Researcher: The target is a thioesterase superfamily protein from Flavobacteriia.

Target sequence: MIDTKLPVFEKKRTVTASEIDDLNHVNNVVYVQWAADVASEHWQTVGTPEMLENYGWIMLKHCIEYKKAAVLGDEILLRTQVGRATNVRYQRFIEIYNASSMDLLAKTTSDWCAIDKTGKPVKISQEIRDLFETL

Starting binder: EDKKEFKPASEDRYILLVKKGNSYILFILQKDPKTGKWFLYAYRIKKKGNKEDFTLIFPLPLS

Structure prediction before any mutation:
């Protein structure tokens, strides 16, 4: 659950035609893509060039609860914050809002694994944890 | 007839959703912007009401 007393990464985007199903609603799989993209953008924003070069992340689990549909042209506000970490895994929370109404559209919890250039798990350093948790 | 084909989600991402019994398998073909290489990921999706749980099938990040 996002704690507003700690830093929250935010990003806005607009729903495009390619994201709409036959019922004129955003396809549920698109919400997962938005969540993965904002997580990647957060990492790219806070990570140093060396970290971005040497580390990657794989989503191990993603749990999403759908609250309300989005439609073509909606402005979307994505809000994300990291949660608990283990040696190689990091929890992440993402909330997805309609930016105009501030209606909650979906909320998510995911687990990510840190990996090296070869795809093998690596320890999440305190430096990485500090970047996510203070910026 | 319904042929299963990856659909573009962006320039660097293709998606295929396959129904298997009462669950779904989501395949994601993703281009790594640093190397230009394409990687395939698969997730099992379990749906219950307004919730969906995705669990990585492959590639597992094990040594």
């Amino acid at each position: 659950m996002i704690d507003t007393k700690l830093p929250v990464f935010e990003k806005k985007r607009t729903v495009t035609a390619s994201e709409i199903d036959d019922l004129n609603h955003v396809n549920n799989v698109v919400y997962v893509q938005w969540a993965a993209d904002v997580a990647s953008e957060h990492w790219q924003t806070v990570g140093t060039p060396e970290m971005l070069e040497n580390y990657g992340w794989i989503m191990l689990k993603h749990c999403i609860e759908y609250k309300k549909a989005a439609v073509l042209g909606d402005e979307i506000l994505l809000r994300t914050q990291v949660g608990r970490a283990t040696n190689v895994r990091y929890q992440r929370f993402i909330e997805i809002y309609n930016a105009s109404s501030m209606d909650l559209l979906a909320k998510t919890t995911s687990d990510w694994c840190a990996i090296d250039k070869t795809g093998k798990p690596v320890k999440i350093s305190q430096e990485i944890r500090d970047l996510f948790e203070t910026l | 007839e319904d042929k299963k084909e990856f659909k573009p989600a962006s320039e660097d991402r293709y998606i295929l959703l396959v129904k298997k019994g009462n669950s779904y398998i989501l395949f994601i073909l993703q281009k790594d912007p640093k190397t230009g290489k394409w990687f395939l990921y698969a997730y099992r999706i379990k749906k219950k009401g307004n919730k969906e749980d995705f669990t990585l099938i492959f590639p597992l990040p094990l040594s």

All structures and effects of mutations discussed here are computed, not measured.

Is R13K/K51S predicted to be a gain-of-affinity change?

Modeller: No, predicted affinity falls. Binder R13, on strand 2, packs against target Q33 and forms a salt bridge with target D37, whereas the shorter lysine only grazes D37. On strand 5, serine gives up most of K51's packing against target E65, and binder N50 loses a hydrogen bond to the backbone of target Y66. Either mutation could be responsible.

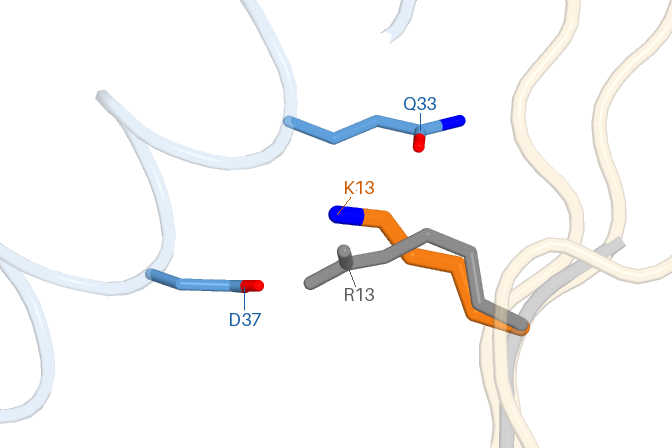
R13K beside target Q33 and D37, with the old side chain gray, the new one orange and target residues blue. These views use one predicted model apiece and draw its polar contacts as dashes; only those that persist from model to model count as bonds in the text.

Researcher: Is modelled binding enhanced by P8R?

Modeller: No, it is greatly diminished, and the binder has no reliable placement. Binder P8, on strand 1, has no steady contact with the target, so the contacts don't explain this.

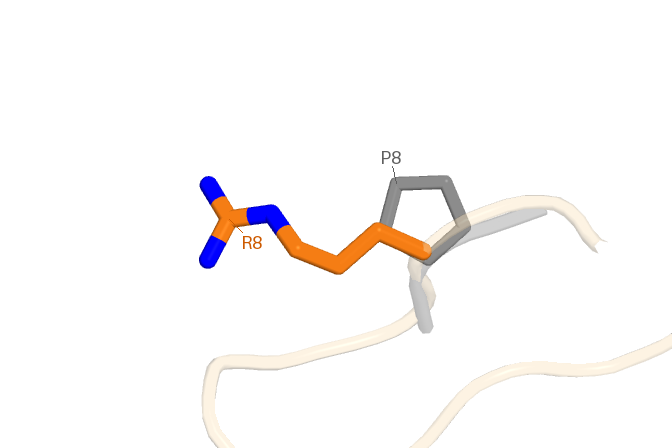
P8R laid onto the baseline pose, with no target residue close enough to draw.

Researcher: What's the predicted binding outcome of K7L?

Modeller: A large reduction, with no dependable pose. Binder K7 is also on strand 1 and makes no lasting target contact. Leucine replaces a charge with a hydrophobic group, but no lost interaction accounts for the result.

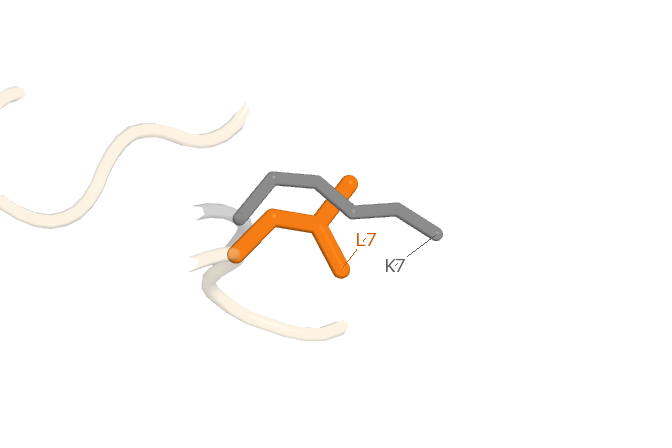
K7L laid onto the baseline pose, with no target residue near enough to show.

Researcher: Would you expect R13S/F54L to destabilise the complex?

Modeller: Yes, it is likely destabilised. Serine at binder position 13 hydrogen-bonds to target Q33 but loses the salt bridge to D37. Packing on Q33 also passes from binder I15 to A9. Leucine at strand 5 position 54 keeps the phenylalanine's contacts with target V32 and H62, including the backbone hydrogen bond to H62. The missing salt bridge is a plausible cause, though leucine's smaller surface may matter too.

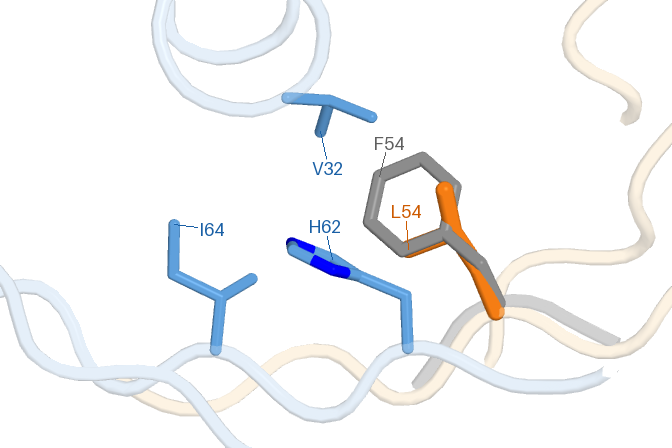
F54L with target V32, H62 and I64.

Researcher: What's the verdict on D53E/S63N?

Modeller: Neutral, with predicted binding about unchanged. Binder D53, on strand 5, packs against target C63. The longer glutamate keeps that contact and reaches target K61 to form a salt bridge, without any net benefit to the pair. At the binder's C-terminus, serine and asparagine both just brush target P121. Neither mutation is kept.

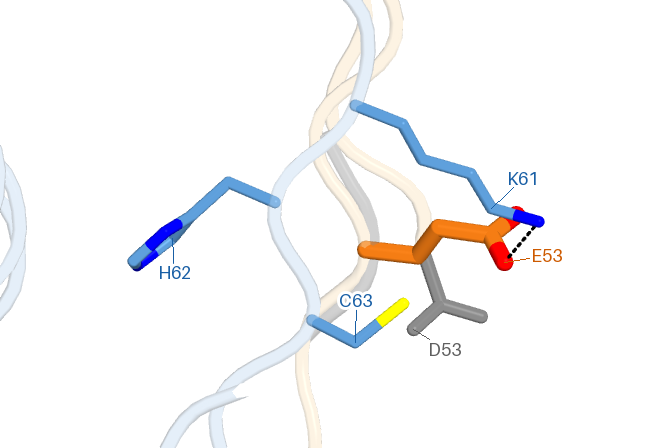
D53E with target K61, H62 and C63.

Researcher: Is the Y43R/L56M version expected to bind better than the baseline?

Modeller: No, it is predicted to be far poorer, with no trustworthy pose. In the baseline, binder Y43 on strand 4 packs against target M59 and hydrogen-bonds to its backbone. Binder L56 pairs with the backbone of target L60 and packs on I58 and L60. A charged arginine and a more flexible methionine may fit this hydrophobic stretch badly, but their effects can't be separated.

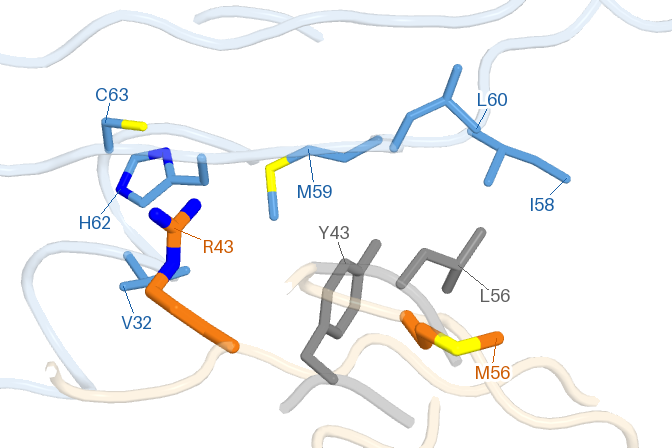
Y43R/L56M laid onto the baseline pose, with target V32, I58, M59, L60, H62 and C63.

Researcher: Does A9H give a predicted gain in affinity?

Modeller: No, predicted affinity drops sharply, and the pose becomes uncertain. Binder A9, on strand 1, only skims target Q33. A histidine ring might be too bulky there, although so light a contact is thin evidence.

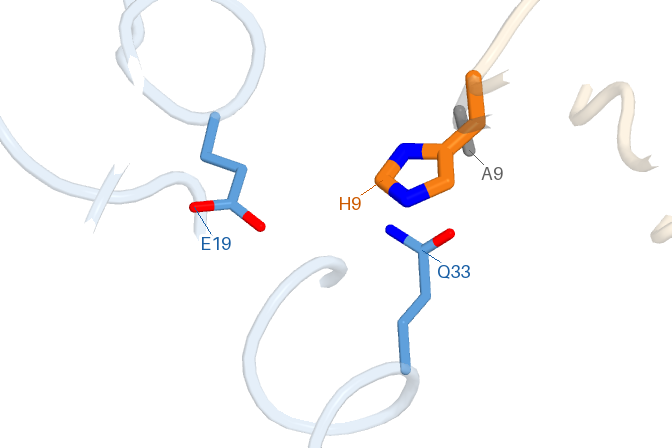
A9H laid onto the baseline pose, with target E19 and Q33.

Researcher: Does L26E enhance binding in the model?

Modeller: No, it diminishes it greatly, leaving no credible placement. Binder L26, on strand 3, packs against V29 in a target helix. Valine offers a carboxylate no polar partner, so glutamate probably trades a hydrophobic contact for the cost of burying a charge.

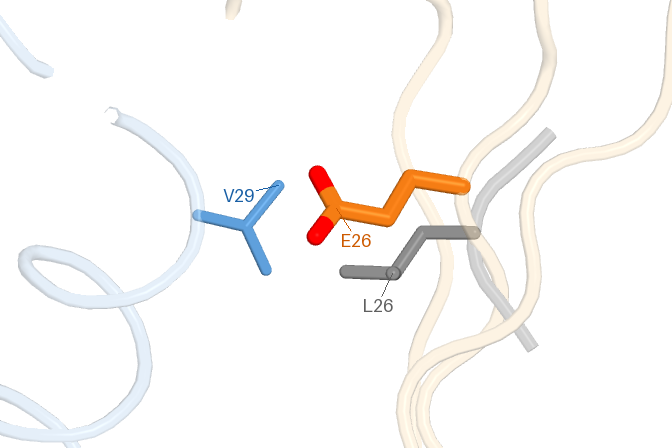
L26E laid onto the baseline pose, with target V29.

Researcher: What's the computed outcome of E52I?

Modeller: A reduction in binding. Binder E52, on strand 5, pairs with the backbone of target I64, and both packs against and hydrogen-bonds to target Y66. Isoleucine preserves the pairing and packing, but its side chain cannot hydrogen-bond, which may explain the drop. Binder I15 also loses its packing on target Q33.

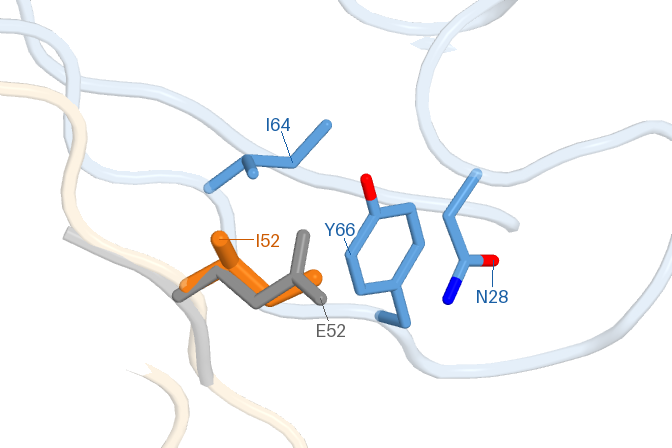
E52I with target N28, I64 and Y66.

Researcher: Would you expect T55Y to destabilise the complex?

Modeller: No, the complex is likely stabilised. Binder T55, on strand 5, has only a glancing contact with target L60, whereas tyrosine packs against target K61. An aromatic ring suits the long aliphatic stem of a lysine, and this seems to outweigh binder P61 losing its packing on target L60. T55Y joins the baseline.

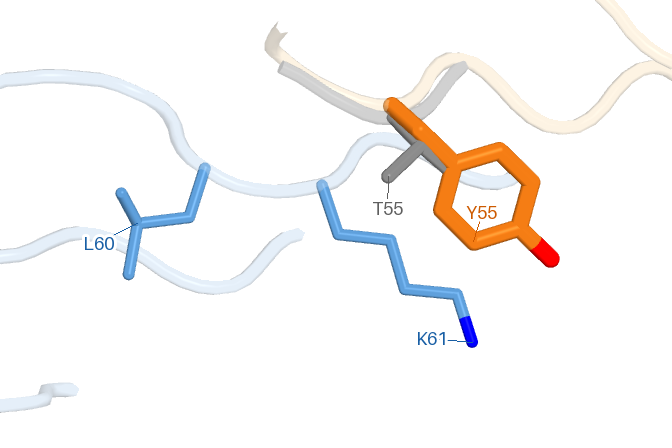
T55Y with target L60 and K61.

Researcher: With T55Y in place, what's the verdict on K7L?

Modeller: Strongly unfavourable, with much weaker predicted binding and again no reliable pose. Binder K7 still has no steady target contact. It might matter to the binder's own structure, but the interface doesn't show why.

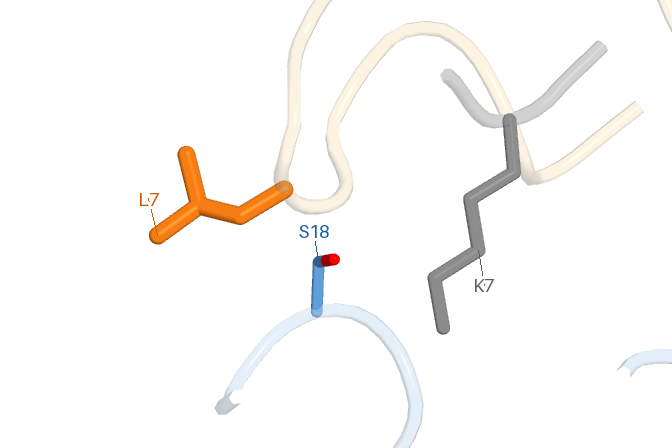
K7L laid onto the baseline pose, with target S18.

Researcher: Is the E1G/D53E version predicted to bind better than the baseline?

Modeller: Yes, it comes out as the better binder. Neither glutamate nor glycine at the binder's N-terminus holds a target contact. Binder E53 packs on target C63 as the aspartate did, this time without a salt bridge to K61. The gains over the baseline lie elsewhere, with binder Y41, L56 and P61 packing on target I58. That suggests snugger hydrophobic seating, but neither mutation can take the credit alone. The baseline becomes E1G/D53E/T55Y.

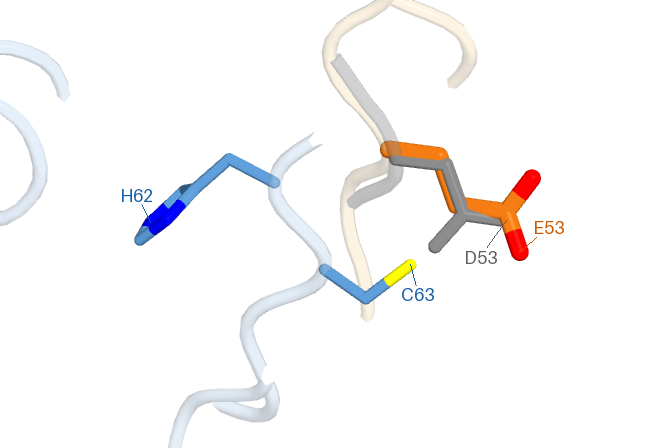
D53E with target H62 and C63.

Researcher: Is I28R a gain-of-affinity mutation in the model?

Modeller: No, it reduces predicted affinity. Binder I28, on strand 3, has no steady target contact. Arginine reaches target Q33 and hydrogen-bonds to it, but binder R13 loses the hydrogen bond it makes to Q33 in this baseline, so the arginines may be competing. Binder I15 gains packing on target V29, while binder L56 and P59 lose theirs on target I58.

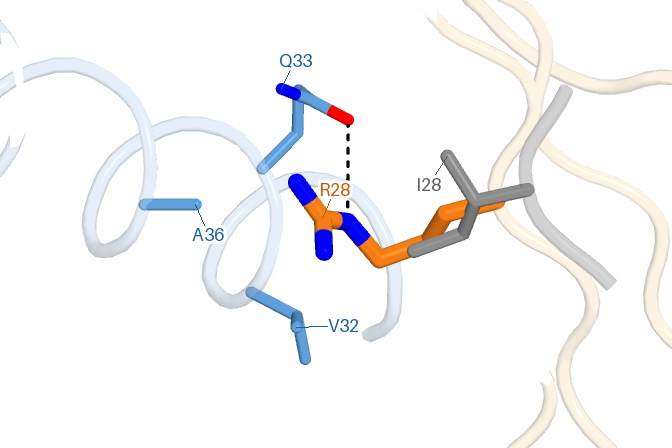
I28R with target V32, Q33 and A36.

Researcher: Is predicted binding enhanced by P8R on the current baseline?

Modeller: No, it is essentially unaltered. Neither proline nor arginine at binder position 8 makes a lasting target contact. The same mutation was very damaging in the starting design, so its effect apparently depends on the rest of the sequence. The baseline keeps its proline.

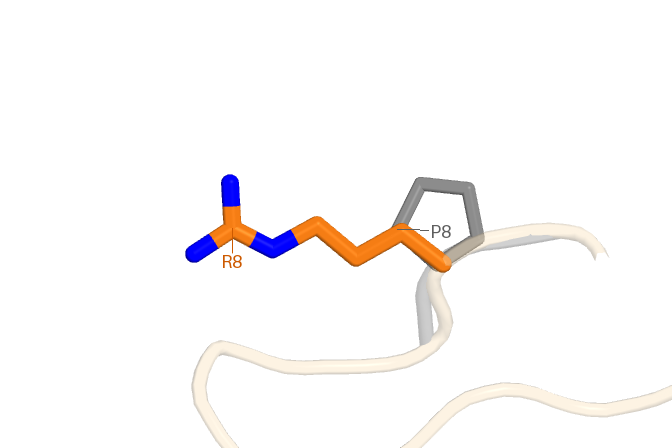
P8R, with no target residue close enough to draw.

Researcher: What's the expected binding outcome of K48D/S63N?

Modeller: No meaningful shift, so the baseline stands. Binder position 48, on strand 4, has no steady target contact with either charge. Binder S63 now packs on target P121, while asparagine only brushes K120 and P121. This peripheral contact seems to count for little.

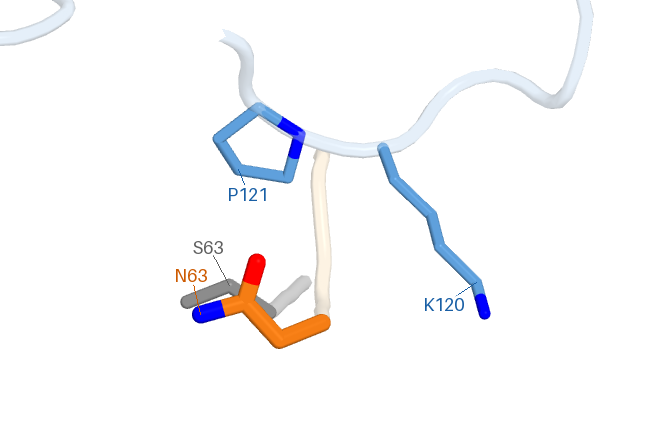
S63N with target K120 and P121.

Researcher: Would you expect R13K alone to destabilise the complex?

Modeller: Yes, it is likely destabilised. The binder's lysine retains the salt bridge to target D37 but loses arginine's packing and hydrogen bond with target Q33. Positive charge alone therefore seems insufficient. Arginine's broad guanidinium group can serve both target residues at once.

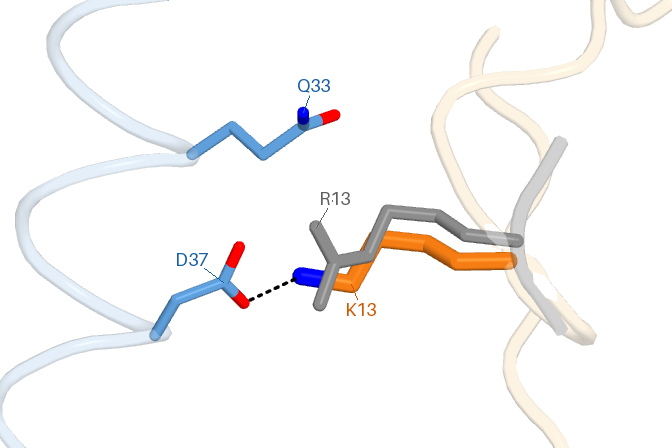
R13K with target Q33 and D37.

Researcher: What's the verdict on I28R/K51S?

Modeller: Unfavourable, with weaker predicted binding. Binder R28 again takes up a hydrogen bond to target Q33 as R13 loses its own. Binder S51 only grazes target I64 and E65, where lysine packed on E65. Binder N50 and K34 lose hydrogen bonds to the backbones of target Y66 and L52, respectively. New packing by binder F6 on target N27 and V29, and by binder I15 on V29, doesn't appear to compensate. Since I28R is harmful alone, the cost of K51S remains unclear.

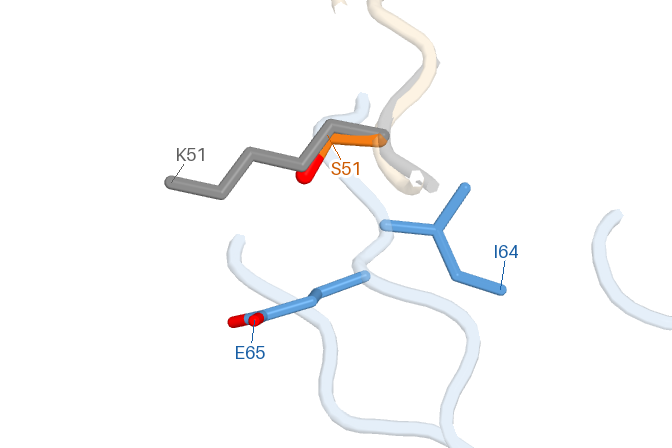
K51S with target I64 and E65.

Researcher: Is the R13K/E52A version a better binder than the baseline in the predictions?

Modeller: No, it is predicted to be poorer. Binder K13 keeps the salt bridge to target D37 and here packs on Q33, but lacks the hydrogen bond to it. Binder A52 retains backbone pairing with target I64 while losing both the packing and the hydrogen bond with target Y66. Binder K34 also loses its bond to the backbone of target L52. R13K is detrimental by itself, so alanine's share is uncertain.

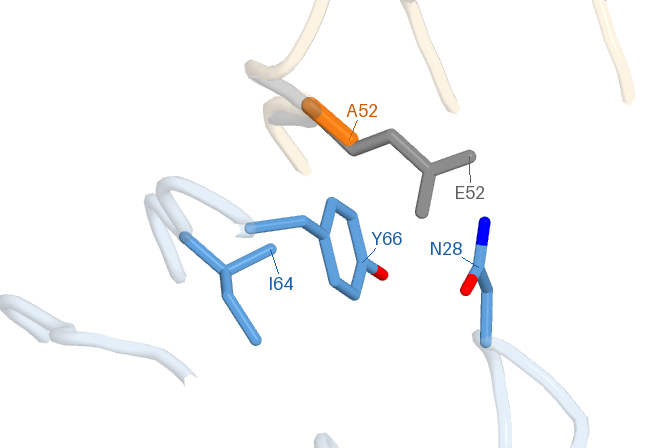
E52A with target N28, I64 and Y66.

Researcher: Which design comes out best overall?

Modeller: E1G/D53E/T55Y, which is predicted to bind better than the starting design and has a confidently modelled interface.

Its sequence is: GDKKEFKPASEDRYILLVKKGNSYILFILQKDPKTGKWFLYAYRIKKKGNKEEFYLIFPLPLS

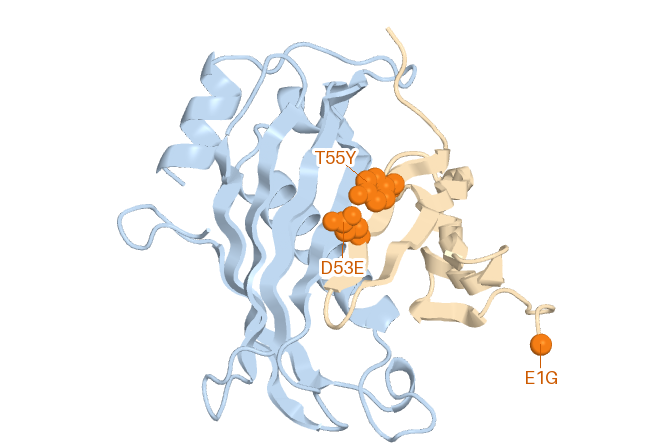
The whole final complex, with the target pale blue, the binder pale orange and the side chains that differ from the start as orange spheres.

Researcher: What does this target want from a binder?

Modeller: The predictions favour a strand that pairs with the target's exposed strand, with binder N50, E52, F54 and L56 making backbone hydrogen bonds to target Y66, I64, H62 and L60. Along it, they favour glutamate at 52 to hydrogen-bond with target Y66, and tyrosine at 55 to lie against target K61. Binder K51, F54 and L56 supply packing and look worth keeping, though none was changed alone.

Around target I58, M59 and L60, the best design places aromatic and hydrophobic residues: binder Y41, Y43, L56, P59 and P61. Against the target helix, the predictions favour hydrophobic leucine at binder 26 for V29, and arginine at binder 13 for Q33 and D37 together.

They disfavour shortening that arginine, adding a rival at 28, putting an acid at 26, removing the polar group at 52 or enlarging A9 to histidine. Binder positions 48 and 63 appear tolerant, but lacking a contact doesn't make a position safe: K7L is predicted to be very damaging in both backgrounds, and P8R in the starting one.